Substitutions in a minibinder against adenine phosphoribosyltransferase

A tyrosine, flanked by two serines on a strand, marks the site addressed here on adenine phosphoribosyltransferase from Gammaproteobacteria. A 63-residue minibinder meets this site with its first and third helices. All structures and outcomes below are computed predictions, without laboratory measurement.

Target sequence: MLDEFSLKQLIKTHKDFPKKGSYTRDFSELLNETGALHFITSELAQRYLNTKITRIVALKGRGTMFAAVLAYRLNLPLVLIRDFGEEPGEVLFERAPSTKGDRTLEMRQGMINEGDKVLLFDDIIASGSSLIAATTLIRRQKAEVHEVASLISLPDRGGIERLLELGISSYSVMAFEDE

Starting binder: VTQEAYRAFQAFVLAFAKKNFGGRDAGDSDNENSGPNSPAAKEARKLARTLHRMQRALKKQHQ

Predicted structure:
Amino acid sequence: MLDEFSLKQLIKTHKDFPKKGSYTRDFSELLNETGALHFITSELAQRYLNTKITRIVALKGRGTMFAAVLAYRLNLPLVLIRDFGEEPGEVLFERAPSTKGDRTLEMRQGMINEGDKVLLFDDIIASGSSLIAATTLIRRQKAEVHEVASLISLPDRGGIERLLELGISSYSVMAFEDE
Amino acid sequence: VTQEAYRAFQAFVLAFAKKNFGGRDAGDSDNENSGPNSPAAKEARKLARTLHRMQRALKKQHQ
Repeated sequence: MLDEFSLKQLIKTHKDFPKKGSYTRDFSELLNETGALHFITSELAQRYLNTKITRIVALKGRGTMFAAVLAYRLNLPLVLIRDFGEEPGEVLFERAPSTKGDRTLEMRQGMINEGDKVLLFDDIIASGSSLIAATTLIRRQKAEVHEVASLISLPDRGGIERLLELGISSYSVMAFEDE
Repeated sequence: VTQEAYRAFQAFVLAFAKKNFGGRDAGDSDNENSGPNSPAAKEARKLARTLHRMQRALKKQHQ
């Protein structure tokens, strides 16, 4: 029987990868578990079914596959935010601070409509830095962020509080407390 | 924790944040009520932690 506890057992952490002193969370076993993708995306779909969300925006990465299935199930368009230099055409960009130096996030102009009610998705809510930059990109296009959804949250990293100070609630399928 | 109580508290917390931080950077500090250590910012962090705990408790009740 799948539940939050059993799903958390399928998330592995690899120390010292890709380099010494770093950590990587590995979703491979989670994705390879029969029914896990269906369970996760069904839980997310149930939460947002009766909302007036008009568009899903996801940070490109490990979370893209979950956002894509969710967009399919909710019958909503999906827009990706990418790292600098990955998006063709004319872009909007915003800086997101990180421990490895600042990231620049970008998205193509014209993909967000004024008045859109956006569900913003990423794989993990940690410091919130990338999500705040993504929120800025969305708000610059005169749209609102309804909520941030993710697979994982790390509540001790402060991202949940930072988003709430911007008027944005958040939801995660799993939370890893004290990490 | 009921779903109704959670939704009511969530609405309250979002309204609090909009009233105290709406449309501005949290770093403006022209007075004691507008910085990261302001009474409003400290209260917002407490409210956020409570909201998170309620959300997790609801999920646990339904699993």

Each candidate is made from, and compared with, the best binder so far, called the parent. Substitutions always refer to the binder.

(1) The substitution p.Leu14Tyr replaces a helix 1 leucine that rests against target loop residues Gly167, Ile168 and Ser169. The model says it weakens the interface. No reliable pose emerges, but a bulky phenol may fit poorly so close to the loop.

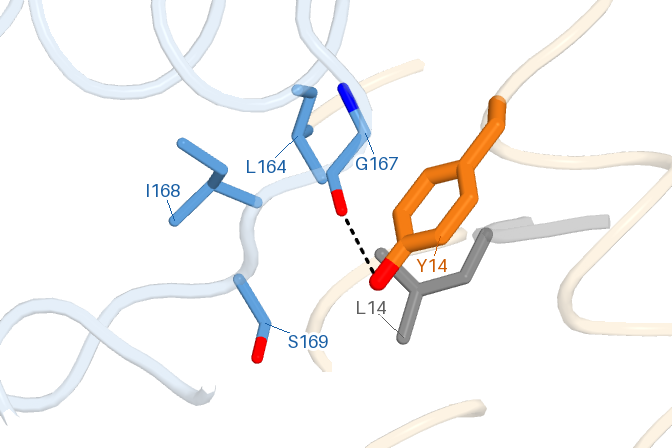
Position 14 in p.Leu14Tyr, with the old side chain gray, the new one orange, and target Leu164, Gly167, Ile168 and Ser169 blue. Dashes in these pictures mark polar contacts in a single prediction; a bond that most other predictions lack is treated as absent in the text.

(2) Consider p.Lys59Tyr in helix 3, where lysine forms a salt bridge with target Glu43 and lies against Tyr171, hydrogen-bonding to it. Relative to the parent, predicted affinity is lowered. The new contacts are uncertain, though losing the charge that pairs with Glu43 is a plausible cause.

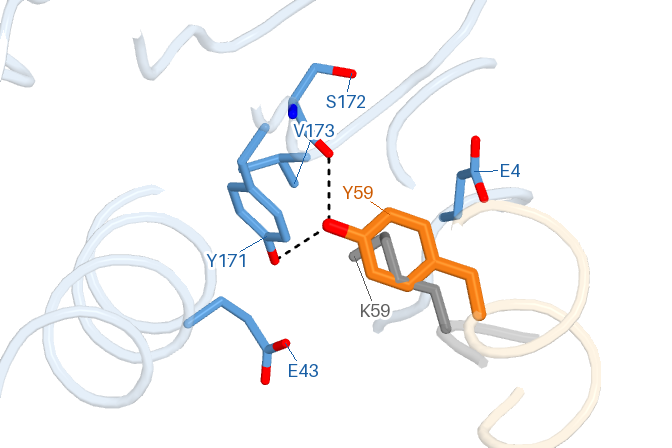
The site of p.Lys59Tyr, with target Glu4, Glu43 and Tyr171.

(3) This candidate combines p.Gln10Val, p.His52Tyr and p.Gln55Glu. Gln10 in helix 1 hydrogen-bonds to target Ser169. In helix 3, His52 touches target Pro155 and Ile160 and hydrogen-bonds to Glu177, while Gln55 bonds to the target's Ser170 backbone and leans on Tyr171. Following these substitutions, the complex shows impaired predicted binding. Without a dependable pose, or separate tests, none can be singled out.

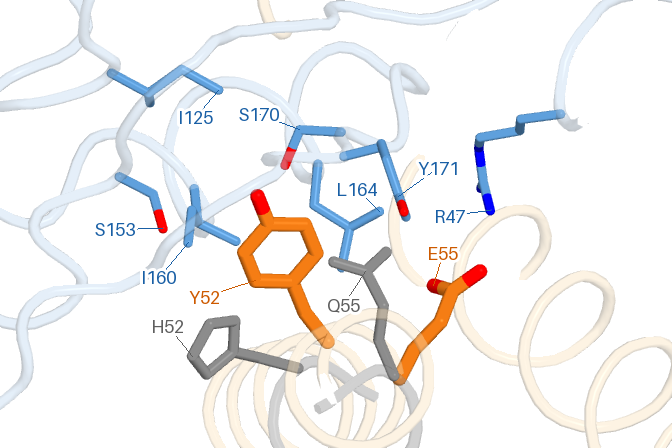
Substitutions p.His52Tyr and p.Gln55Glu overlaid on the parent's pose, with target Ile160, Ser170 and Tyr171.

(4) In p.Gln55Ala, the glutamine contacting target Ser170 and Tyr171 shrinks to a methyl group. Our model estimates that this diminishes binding. The arrangement is unresolved, but alanine's side chain cannot hydrogen-bond and probably covers less of the ring.

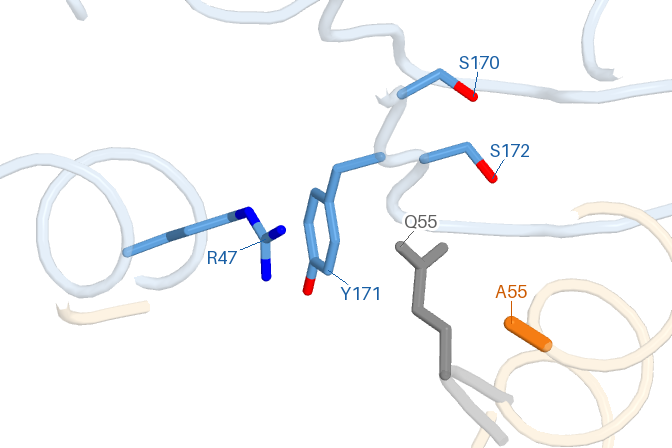
An overlay of p.Gln55Ala on the parent's pose, with target Ser170, Tyr171 and Ser172.

(5) With p.Leu14Ile, an isomer replaces the leucine against target Gly167 to Ser169. The model says the interface weakens, and it cannot place the binder reliably. Since both residues are hydrophobic, the position of the branch may matter.

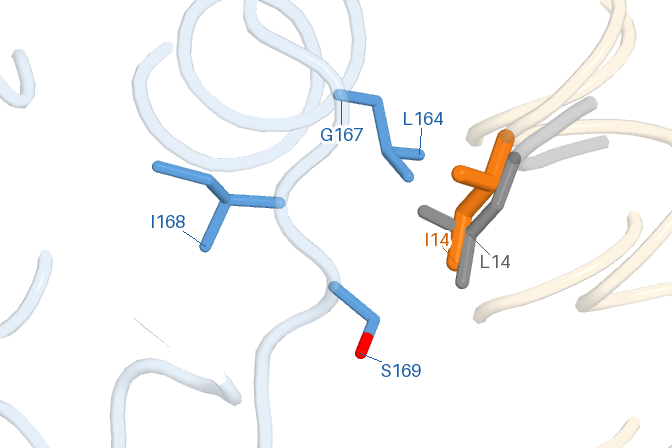
A view of p.Leu14Ile beside target Gly167, Ile168 and Ser169.

(6) Consider p.Ala17Leu, p.Arg49Tyr and p.Gln63Glu together. Ala17 in helix 1 only grazes target Leu164, Glu165 and Gly167; Arg49 in helix 3 brushes target Glu161, and terminal Gln63 brushes target Asp3 and Glu4. Computed affinity is lowered, with no trustworthy pose. Crowding or charge repulsion could contribute, but the effects cannot be separated.

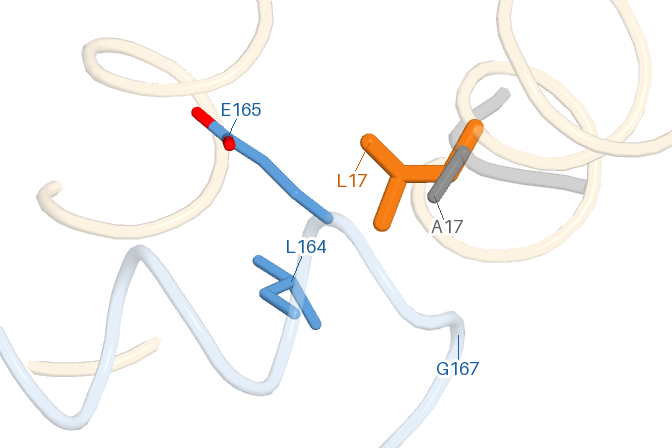
Substitution p.Ala17Leu overlaid on the parent's pose, with target Leu164, Glu165 and Gly167.

(7) The substitution p.Arg56Leu alters helix 3. Arginine here forms a salt bridge with target Glu4, hydrogen-bonds to Ser172 and the backbones of Ser172 and Val173, and touches Ala175. Following the change, modelled binding is impaired. Leucine's placement is uncertain, but its inability to supply those polar contacts is the likely reason.

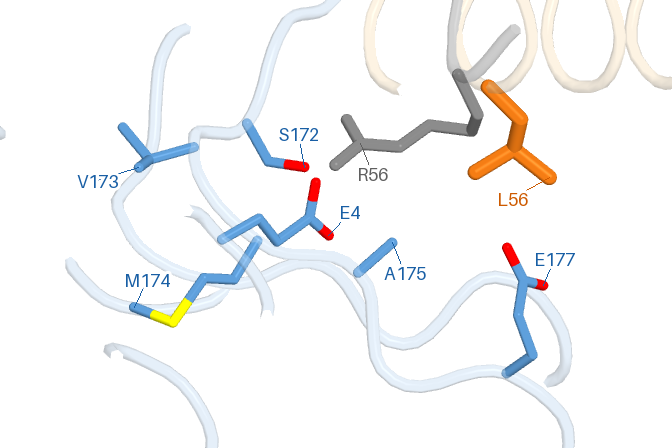
An overlay of p.Arg56Leu on the parent's pose, with target Glu4, Ser172, Val173 and Ala175.

(8) In p.Gln55Met, a nonpolar chain of similar length replaces the glutamine at target Ser170 and Tyr171. Our model estimates diminished binding and settles on no clear pose. Together with the alanine result, this suggests that the amide's hydrogen bond matters beyond simple bulk.

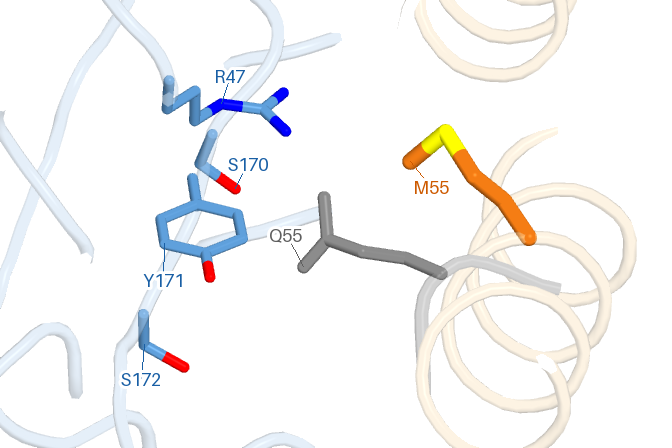
Substitution p.Gln55Met overlaid on the parent's pose, with target Ser170 and Tyr171.

(9) With p.Gln10Lys, a positive charge replaces the amide bonded to target Ser169. The model says this strengthens the interface. Lysine keeps the hydrogen bond, lies against Ser169 and adds a salt bridge to target Glu147, which probably outweighs repulsion from nearby target Arg47. Binder Lys59 also gains contact with target Val173. This candidate becomes the parent.

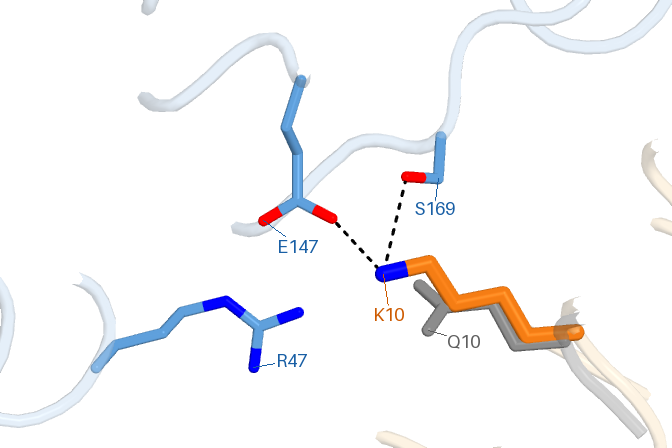
The site of p.Gln10Lys, with target Arg47, Glu147 and Ser169.

(10) Consider p.Arg7Glu, a charge reversal in helix 1 where the parent has no persistent target contact. Predicted affinity is raised greatly. Glutamate makes no lasting contact either, although binder Leu14 regains contact with target Ser169. Direct contacts hardly explain so large a gain. Arg7 lies near target Arg47 in the starting design, so relief of repulsion is possible. The substitution is carried forward.

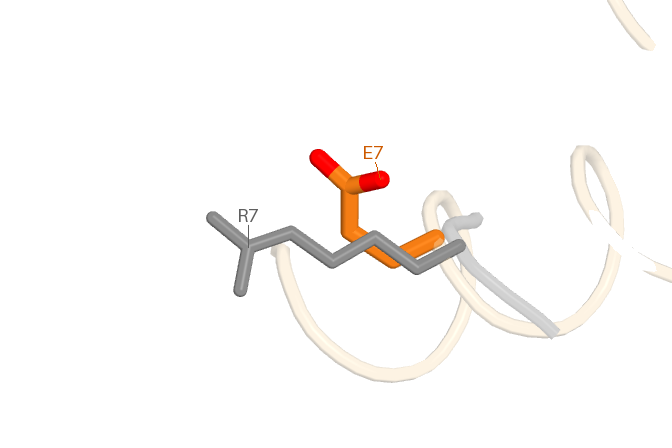
A view of p.Arg7Glu, with no target residue near enough to draw.

(11) The substitution p.Leu14Phe puts an aromatic ring where leucine meets target Gly167 to Ser169. Following it, the complex shows severely impaired predicted binding. Phenylalanine keeps these contacts and reaches target Leu164. However, binder Tyr6 and Arg56 lose hydrogen bonds to target Arg47 and Ser172, respectively, and binder Lys10 no longer rests on Ser169. The ring may push the binder out of position.

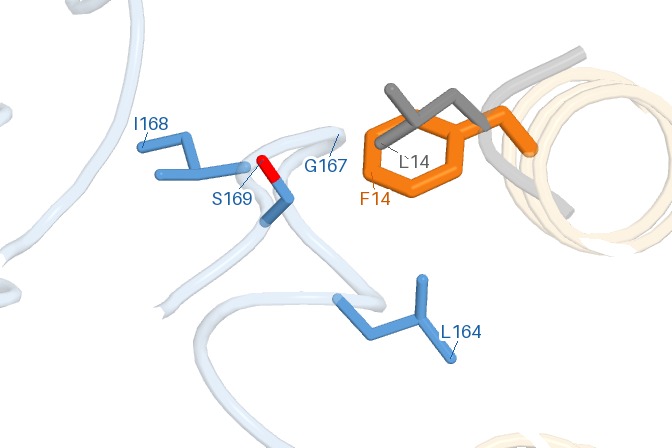
Substitution p.Leu14Phe beside target Leu164, Gly167, Ile168 and Ser169.

(12) In p.Arg56Met, methionine replaces the arginine engaging target Glu4, Ser172 and Ala175. Our model estimates that this sharply diminishes binding. Methionine only skims those residues, again suggesting a need for arginine's polar head. Elsewhere, binder Lys59 trades its Glu43 salt bridge for a bond to the target's Ser172 backbone, and helix 1 contacts shift.

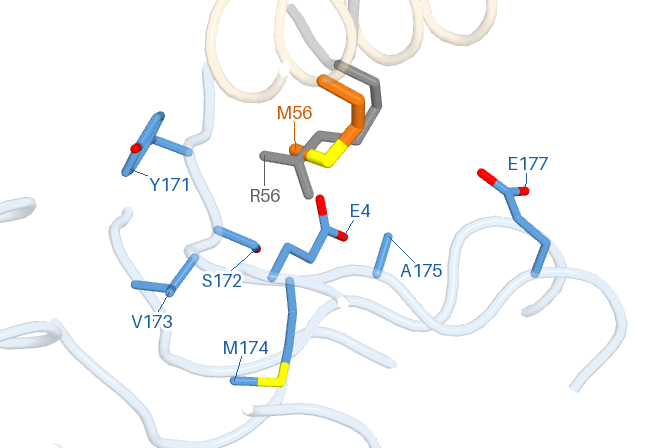
The site of p.Arg56Met, with target Glu4, Ser172 and Ala175.

(13) With p.Tyr6Glu, an acid replaces the helix 1 tyrosine that hydrogen-bonds to target Arg47. The model says this greatly weakens the interface, and no credible pose results. Despite its complementary charge, glutamate may lack the necessary reach.

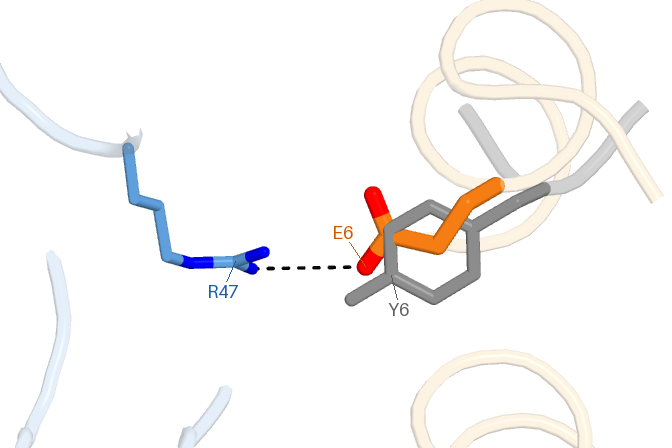
A view of p.Tyr6Glu with target Arg47.

(14) Consider p.Arg24Asp, p.Ala41Arg and p.Ala44Leu. Loop residue Arg24 has no stable target contact, and both helix 3 alanines just brush target Glu165. Relative to the parent, expected affinity is raised. Arg41 forms a salt bridge with Glu165, and Leu44 covers target Leu164 and Glu165. Asp24 stays unengaged, and binder His52 loses contact with target Ile160. The longer side chains plausibly extend the interface, though no substitution is tested alone. All three are retained.

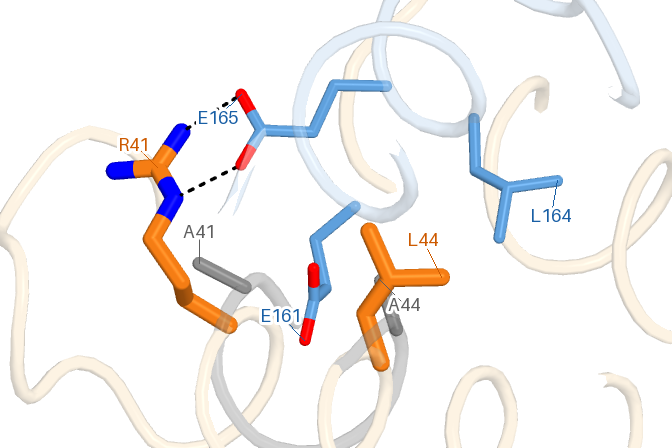
Substitutions p.Ala44Leu and p.Ala41Arg, with target Glu161, Leu164 and Glu165.

(15) This candidate combines p.Lys10His, p.Gln55Leu and p.Arg56Tyr. The old residues engage, respectively, target Glu147 and Ser169; Ser170 and Tyr171; and Glu4, Ser172, Val173 and Ala175. Following the substitutions, computed binding is greatly impaired. His10 hydrogen-bonds to Ser169, while Leu55 merely rests on Tyr171 and Tyr56 on Glu4. Lost salt bridges and backbone hydrogen bonds probably account for the decline, in unknown shares.

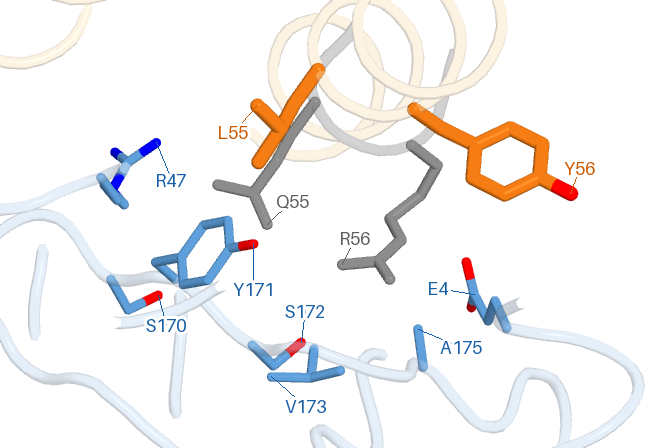
Substitutions p.Arg56Tyr and p.Gln55Leu, with target Glu4, Ser170, Tyr171 and Ser172.

The best design overall is candidate 14, predicted to bind far better than the start. It carries p.Arg7Glu, p.Gln10Lys, p.Arg24Asp, p.Ala41Arg and p.Ala44Leu.

Final binder: VTQEAYEAFKAFVLAFAKKNFGGDDAGDSDNENSGPNSPARKELRKLARTLHRMQRALKKQHQ

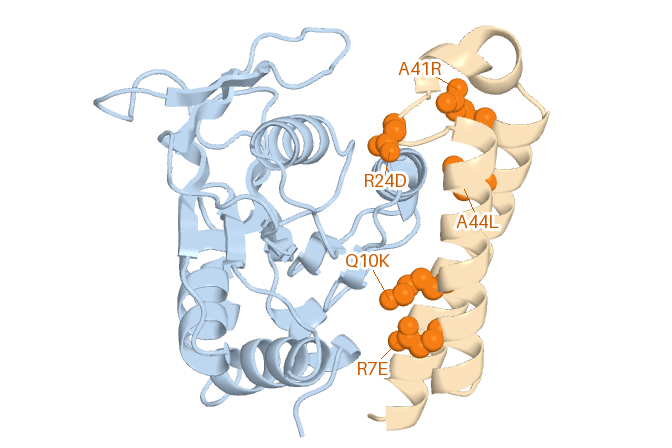
The whole final complex, with the target pale blue, the binder pale orange, and side chains differing from the start as orange spheres.

Along the target strand bearing Tyr171, the predictions favor long polar side chains on helix 3. Binder Gln55 and Arg56 hydrogen-bond to the target backbone, and Arg56 and Lys59 pair with target Glu4 and Glu43. On helix 1, they favor Tyr6 reaching target Arg47, Lys10 pairing with target Glu147, Leu14 against the loop, and glutamate over arginine at position 7. Binder Arg41 and Leu44, near target Leu164 and Glu165, are favored as a set with Asp24. The predictions disfavor aromatic or beta-branched residues at 14, nonpolar replacements at 55 and 56, tyrosine at 59 and glutamate at 6.